The target is acyl carrier protein from Dikarya.

Target sequence: MFRLTARRVFSQATSVAVLPRATPQFVRFYSTPLVQTDVEKRVIDVVKAFDKISDPTKITATSHFNKDLNLDSLDTVEVVVAIEEEFDIEIPDKEADEIKTISQAVQYILAQSDAK

Starting minibinder sequence: PRPLSVRLLRLVREFKNNPSLEAMLETAGYIDYALREARRRRGGERVFRRIMRYRKVFLEEAYRFLQ

In silico complex, binder last:
Amino acid sequence: MFRLTARRVFSQATSVAVLPRATPQFVRFYSTPLVQTDVEKRVIDVVKAFDKISDPTKITATSHFNKDLNLDSLDTVEVVVAIEEEFDIEIPDKEADEIKTISQAVQYILAQSDAK
Amino acid sequence: PRPLSVRLLRLVREFKNNPSLEAMLETAGYIDYALREARRRRGGERVFRRIMRYRKVFLEEAYRFLQ
């Protein structure tokens, strides 16, 4: 796991002797935000782990949990719980009720600033 | 230290697959126990919320069974 140190020192740059006062942190552009394709892959992998999925190679971002993957309401709750664990987030019940496709889950996760 | 939500999930799925009054009463009783235990545990709020989600599904299935 590639860890950004809390103090990120990075700083470029630098160099050096260029810190004029109380060290202004050089923001490297490196807090890498979650990338949609990575989030999609991680969500699909979570869903693939369900024994009920008969053909995991057919899962796509537009797959509907109930209509396309034959997951019932209990399975869908289980998927939401697994997503919360994977990304270390808490999804409010109103939002969880609206997540019915992999794409909807992905969009919710991308909107969460604290998702990991 | 016991995974309350794992046993609950198993009970709810069993009731959904094979509805019976006995399964319904067993599942309802375990839900009540699991909610009380999660409230007692330090840091159990996340587990409590998960149990409440499974409880919602159970109540919907129980309503269908009782009609």
């Amino acid at each position: 796991m590639f860890r950004l140190t809390a103090r990120r020192v990075f700083s470029q740059a630098t160099s050096v002797a260029v810190l004029p006062r109380a060290t202004p942190q050089f923001v490297r552009f490196y807090s890498t935000p979650l990338v949609q394709t990575d989030v999609e892959k991680r969500v699909i992998d979570v869903v693939k782990a369900f024994d009920k999925i008969s053909d995991p190679t057919k899962i796509t971002a537009t797959s509907h949990f109930n209509k396309d993957l034959n997951l019932d309401s209990l399975d869908t709750v289980e998927v939401v719980v697994a997503i919360e664990e994977e990304f270390d987030i808490e999804i409010p019940d109103k939002e969880a009720d609206e997540i019915k496709t992999i794409s909807q889950a992905v969009q919710y996760i991308l909107a969460q600033s604290d998702a990991k | 230290p016991r995974p309350l939500s794992v046993r609950l999930l198993r009970l709810v799925r069993e009731f959904k697959n094979n509805p019976s009054l006995e399964a319904m009463l067993e599942t309802a009783g375990y839900i009540d126990y699991a909610l009380r235990e999660a409230r007692r545990r330090r840091g159990g709020e996340r587990v409590f919320r998960r149990i409440m989600r499974y409880r919602k599904v159970f109540l919907e299935e129980a309503y269908r069974f009782l009609q």

All structures and binding effects described here are computational predictions, with no experimental measurements behind them.

## Step 1: R49M+R53K

What does R49M+R53K, in the binder's third helix, do to the starting design?

The pair is predicted to destabilize the complex greatly. Binder Arg49 forms a salt bridge with target Glu90. Binder Arg53 lies against target Val77, pairs with Glu84 and Asp93, and hydrogen-bonds to the backbone of Ile91. The variant cannot be placed reliably on the target. Methionine has no charge and lysine lacks arginine's broad hydrogen-bonding group, so either could contribute. The starting design remains the running best.

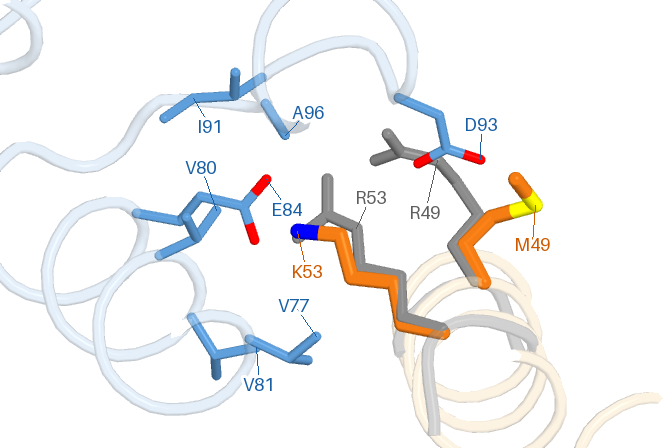
R49M+R53K laid onto the earlier pose, with old side chains gray, new ones orange, and target residues including Val77, Glu84 and Asp93 blue. Dashes in these pictures mark polar contacts in a single prediction; the description keeps to bonds found in a majority of the models.

## Step 2: Y54L+Y63F

How does the binder fare with Y54L+Y63F, also in helix 3?

This variant is predicted to destabilize the complex and is dropped. Binder Tyr54 touches target Leu74 and Val77, whereas leucine reaches only Val77. Binder Arg46 also loses its hydrogen bond to the backbone of target Ile89. Position 63 has no lasting contact in either form, so reduced coverage at 54 is the likelier cause, though the pair does not isolate it.

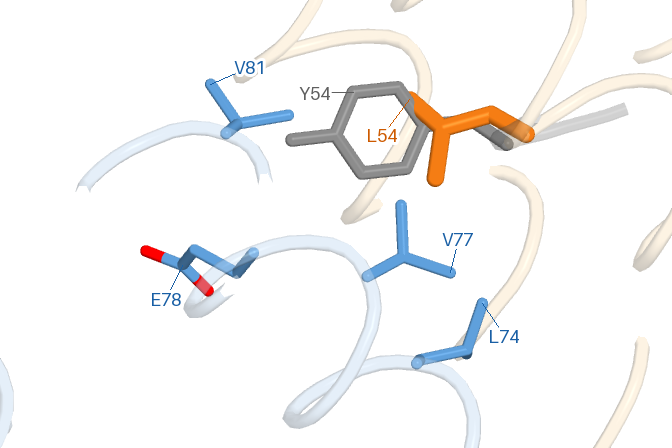
Y54L beside target Leu74, Val77, Glu78 and Val81.

## Step 3: A23L

Does A23L, in binder helix 2, make a difference?

Predicted stability is about the same. Neither alanine nor leucine steadily engages the target, so the added bulk probably buys no interface. Ala23 stays.

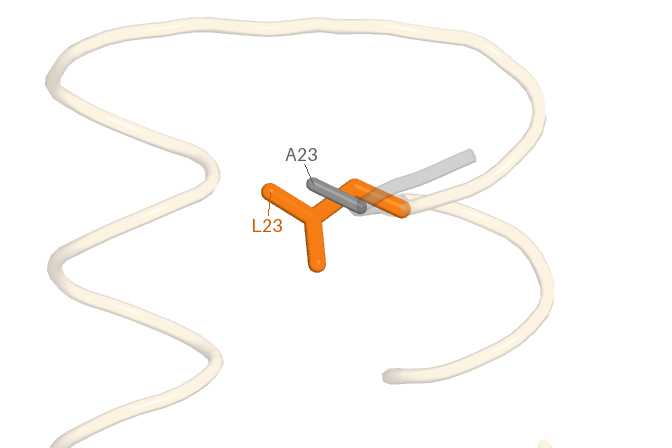
A23L, with no target residue near enough to draw.

## Step 4: R13G

What follows from R13G in binder helix 1?

A large destabilization is predicted, and the substitution is discarded. Binder Arg13 rests against target Leu74 and forms salt bridges with Asp75 and Glu78, despite the like charge of target Lys52 nearby. With glycine, no dependable binding arrangement emerges. Losing the side chain is a plausible cause, and glycine may also loosen the helix.

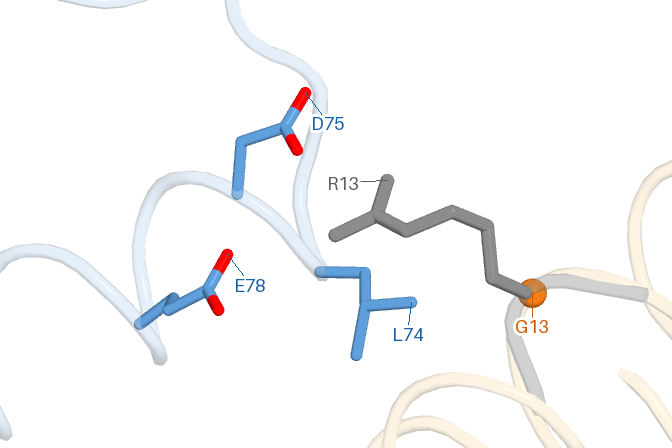
R13G with target Leu74, Asp75 and Glu78.

## Step 5: R50I

How does the complex respond to R50I in binder helix 3?

It is predicted to be greatly stabilized. Binder Arg50 lies against target Val81 and Glu85, forming a salt bridge with the latter; isoleucine keeps only the Val81 contact. A shorter, uncharged side chain may suit the surface around this nonpolar valine enough to outweigh the lost charge pair. R50I enters the running best.

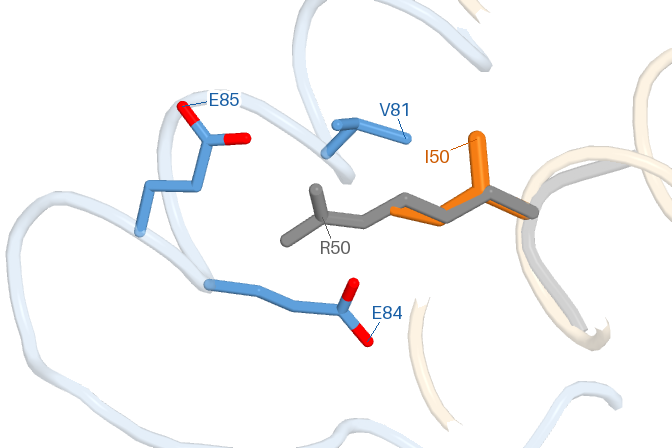
R50I facing target Val81, Glu84 and Glu85.

## Step 6: R53T

With Ile50 in place, what is the effect of R53T, one turn along the helix?

The substitution is predicted to destabilize the complex severely, so Arg53 is retained. The variant has no trustworthy placement on the target. Threonine is short and neutral, and probably cannot reproduce arginine's reach across target Val77 to Glu84, Asp93 and the Ile91 backbone. Unlike step 1, this isolates position 53.

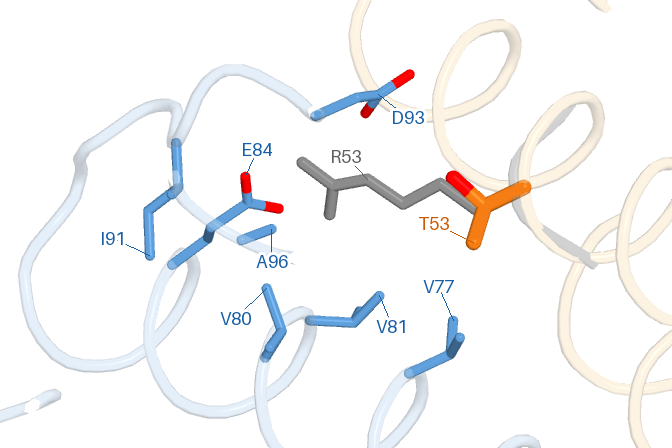
R53T laid onto the earlier pose, near target Val77, Glu84, Ile91 and Asp93.

## Step 7: K16M

What happens with K16M in binder helix 1?

K16M is predicted to stabilize the complex and is carried forward. Lysine's salt bridge with target Asp72 gives way to methionine's contact with target Leu74. Binder Arg13 meanwhile trades target Glu78 for Asp72, and binder Arg46 trades target Asp88 for Glu84. The gain may come from covering more of the leucine while Asp72 still finds a partner.

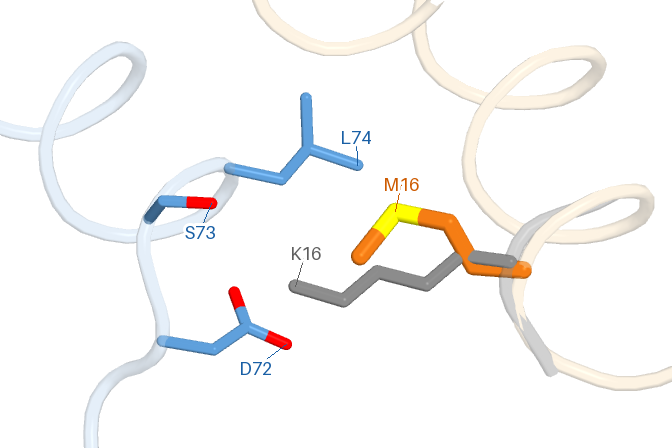
K16M beside target Asp72, Ser73 and Leu74.

## Step 8: R46M+R49P

How does R46M+R49P, in binder helix 3, compare with the running best?

The prediction is a strongly destabilized complex, and neither substitution is kept. At this stage both binder arginines pair with target Glu84, and Arg49 also engages target Glu90 and the Ile91 backbone. Neither replacement holds a steady contact. Lost charge pairing could explain the result, as could proline's tendency to disrupt helices.

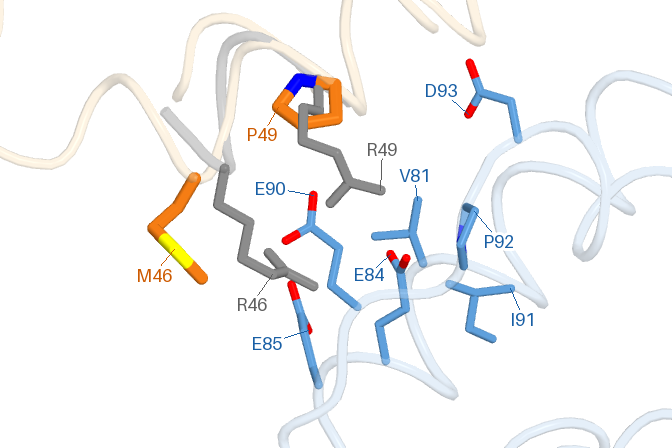
R46M+R49P near target Glu84, Glu90 and Ile91.

## Step 9: F48I

What does F48I do in the same helix?

It leaves predicted stability essentially unchanged. Neither side chain has a persistent target partner. Binder Tyr54 gains a contact with target Glu78, evidently without much benefit, and Phe48 remains.

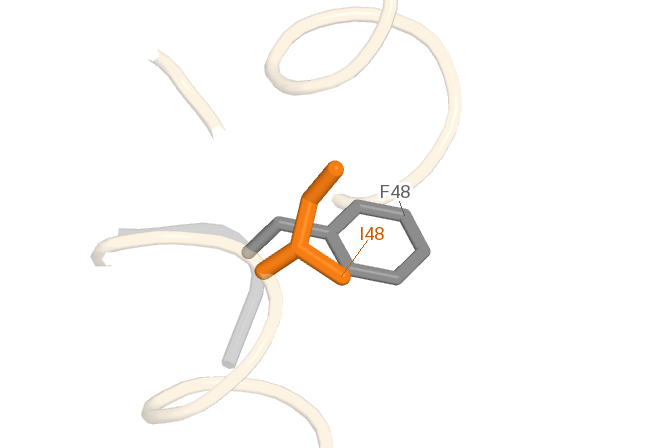
F48I, with no target residue within drawing distance.

## Step 10: K56Y

Farther along helix 3, what comes of K56Y?

Tyrosine is predicted to destabilize the complex. Binder Lys56 forms a salt bridge with target Asp97, while the aromatic ring finds no regular partner. This acidic spot appears to prefer a positive charge, and the running best keeps its lysine.

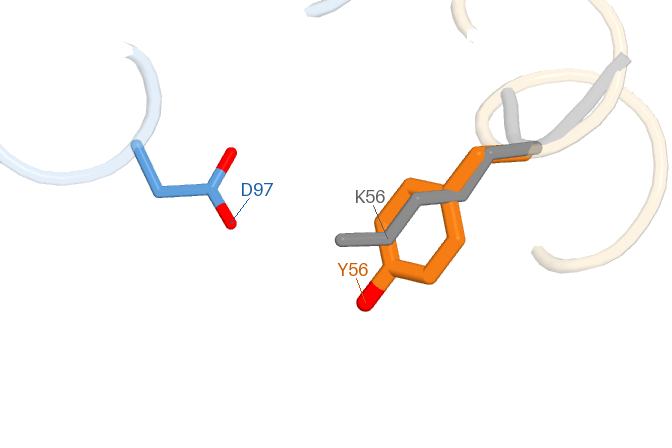
K56Y opposite target Asp97.

## Step 11: M16I+R46N

What results from M16I+R46N, spanning binder helices 1 and 3?

Together they are predicted to destabilize the complex greatly, and both are set aside. Isoleucine still touches target Leu74, as methionine does. Asparagine loses arginine's salt bridge with target Glu84 and only grazes Glu90. That is the more visible change, but branched isoleucine could also fit less well than flexible methionine, so the cause stays unresolved.

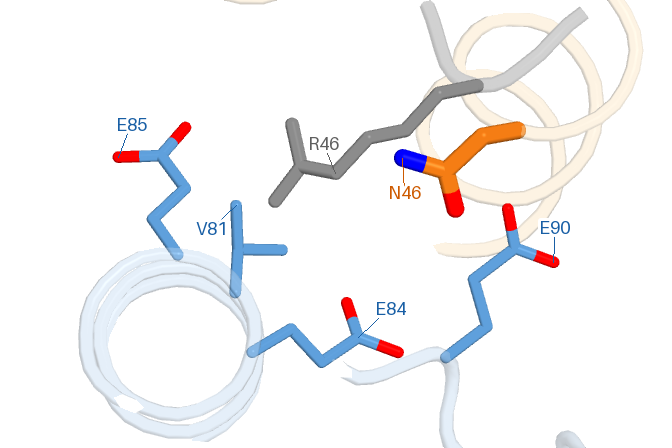
R46N with target Val81, Glu84, Glu85 and Glu90.

## Step 12: N18R

Does N18R, in a binder loop, alter the complex?

No appreciable change in stability is predicted. Neither residue makes steady contact, suggesting that the added charge is poorly placed to help. The contact between binder Tyr54 and target Glu78 appears here too, but the substitution is not adopted.

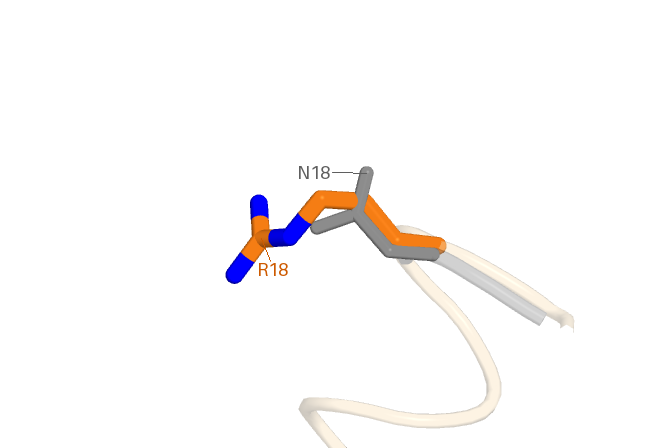
N18R, with no target residue close enough to show.

## Step 13: R2D+M52R

How does the binder fare with R2D+M52R, in its N-terminal loop and helix 3?

This pair is predicted to stabilize the complex and joins the running best. Binder Met52 has no steady partner, whereas Arg52 forms a salt bridge with target Asp93. Binder Tyr54 and Val57 also gain contacts with target Glu78 and Ser73, respectively. Position 2 stays out of steady contact, making the new bridge an attractive explanation, although neither substitution is tested alone.

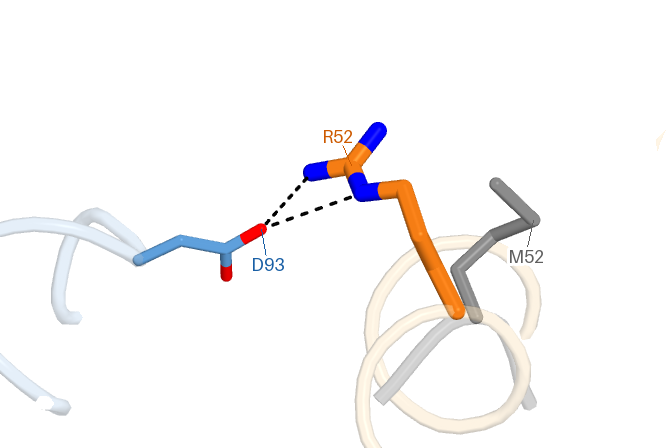
M52R beside target Asp93.

## Step 14: R49N+I50M

What is the effect of R49N+I50M, at adjacent positions in helix 3?

Destabilization is predicted, so the running best stands. Binder Arg49 pairs with target Glu84 and Glu90 and lies along the latter; asparagine keeps none of this. Methionine, like isoleucine, touches target Val81. The lost contacts at 49 may be responsible, but a poorer fit at 50 cannot be excluded.

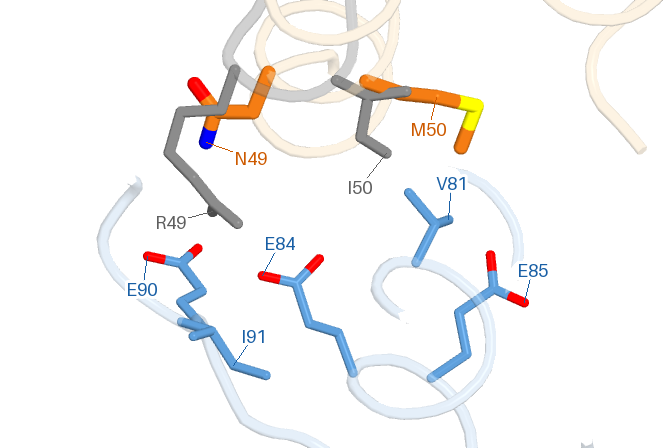
R49N+I50M near target Val81, Glu84 and Glu90.

## Step 15: R49H

What about R49H on its own?

The complex is predicted to be about as stable as before, and Arg49 stays. Histidine gives up the salt bridges with target Glu84 and Glu90 but still leans against Glu90. Those bridges therefore seem dispensable in this design, perhaps as long as some contact remains.

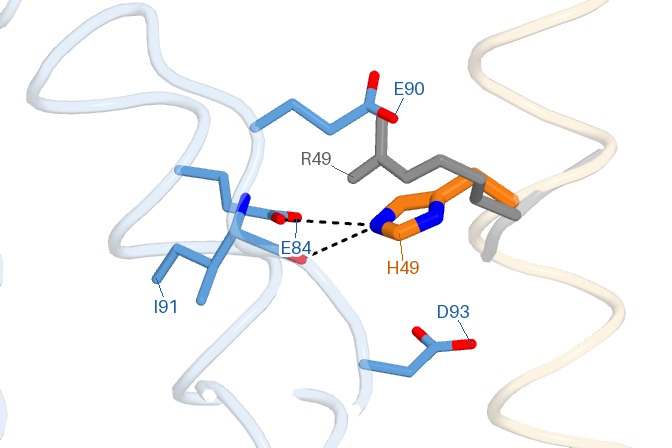
R49H with target Glu84, Glu90, Ile91 and Asp93.

## Step 16: N18R

How does N18R behave now that the binder carries R2D+M52R?

Again, predicted stability hardly moves. The loop position still has no lasting target contact with either side chain, and Asn18 is retained.

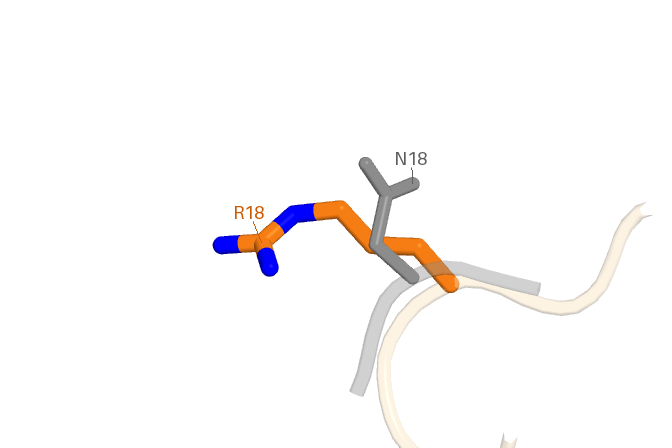
N18R in the updated binder, with no target residue near enough to draw.

## Step 17: I50Q

What does I50Q do in binder helix 3?

It is predicted neither to stabilize nor to destabilize the complex noticeably. Glutamine preserves the contact with target Val81 and adds a hydrogen bond to Glu85. Elsewhere, binder Arg46 gains a salt bridge with target Asp88, while binder Val57 loses touch with target Ser73. Since a polar residue matches isoleucine, the gain in step 5 may owe more to replacing arginine than to hydrophobicity itself. Ile50 stays.

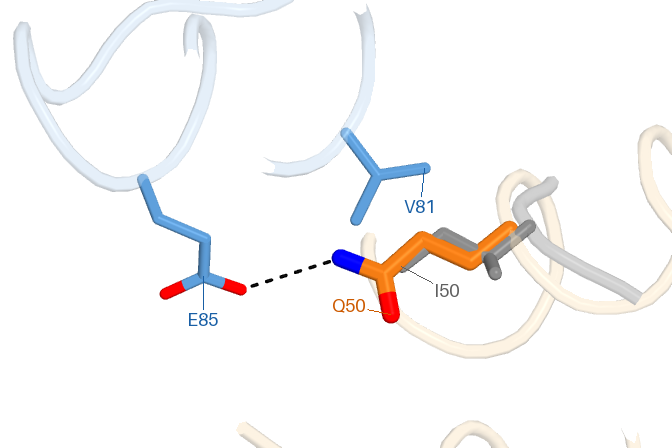
I50Q facing target Val81 and Glu85.

## Step 18: R46S

How does the complex respond to R46S in the same helix?

Its predicted stability is roughly unchanged, and serine is not adopted. Binder Arg46 now hydrogen-bonds to the backbone of target Glu84 and Ile89, whereas serine merely brushes Glu90. The contacts do not explain why this loss is tolerated. The result cautions against blaming position 46 alone for steps 8 and 11.

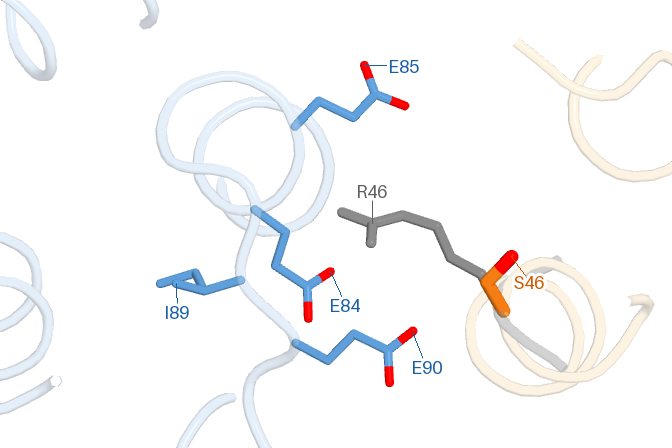
R46S near target Glu84, Glu85, Ile89 and Glu90.

## The final design and the target's preferences

The best design overall comes from step 13 and carries R2D+K16M+R50I+M52R. Relative to the start, these substitutions are predicted to stabilize the complex greatly, with a confidently modelled interface.

Final sequence: PDPLSVRLLRLVREFMNNPSLEAMLETAGYIDYALREARRRRGGERVFRIIRRYRKVFLEEAYRFLQ

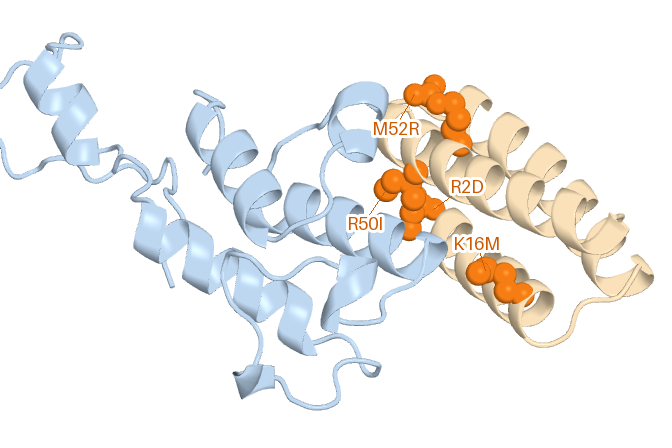
The final complex, with the target pale blue, the binder pale orange, and side chains differing from the start as orange spheres.

The predictions favor a binder that covers the target's nonpolar Leu74, Val77 and Val81. Binder Leu9, Val12, Met16 and Val57 gather around Leu74, and the large ring of binder Tyr54 spans Leu74 and Val77. Opposite Val81, binder position 50 does better with uncharged isoleucine or glutamine than with arginine.

Around this patch, they favor long, positive side chains that reach particular acids. Single substitutions support binder Arg13 at target Asp72, Asp75 and Glu78, binder Arg53 at target Glu84 and Asp93, and binder Lys56 at target Asp97. Binder Arg52 at target Asp93 probably helps too, though it is tested only with R2D. Not every polar contact is needed: binder position 49 tolerates histidine, and 46 tolerates serine.

The predictions argue most directly against glycine at binder position 13, threonine at 53 and tyrosine at 56. Paired substitutions also suggest avoiding proline within helix 3, a smaller residue at 54, and the combinations R49M+R53K, M16I+R46N and R49N+I50M. The substitutions tried at 18, 23 and 48, away from the target, offer no predicted gain.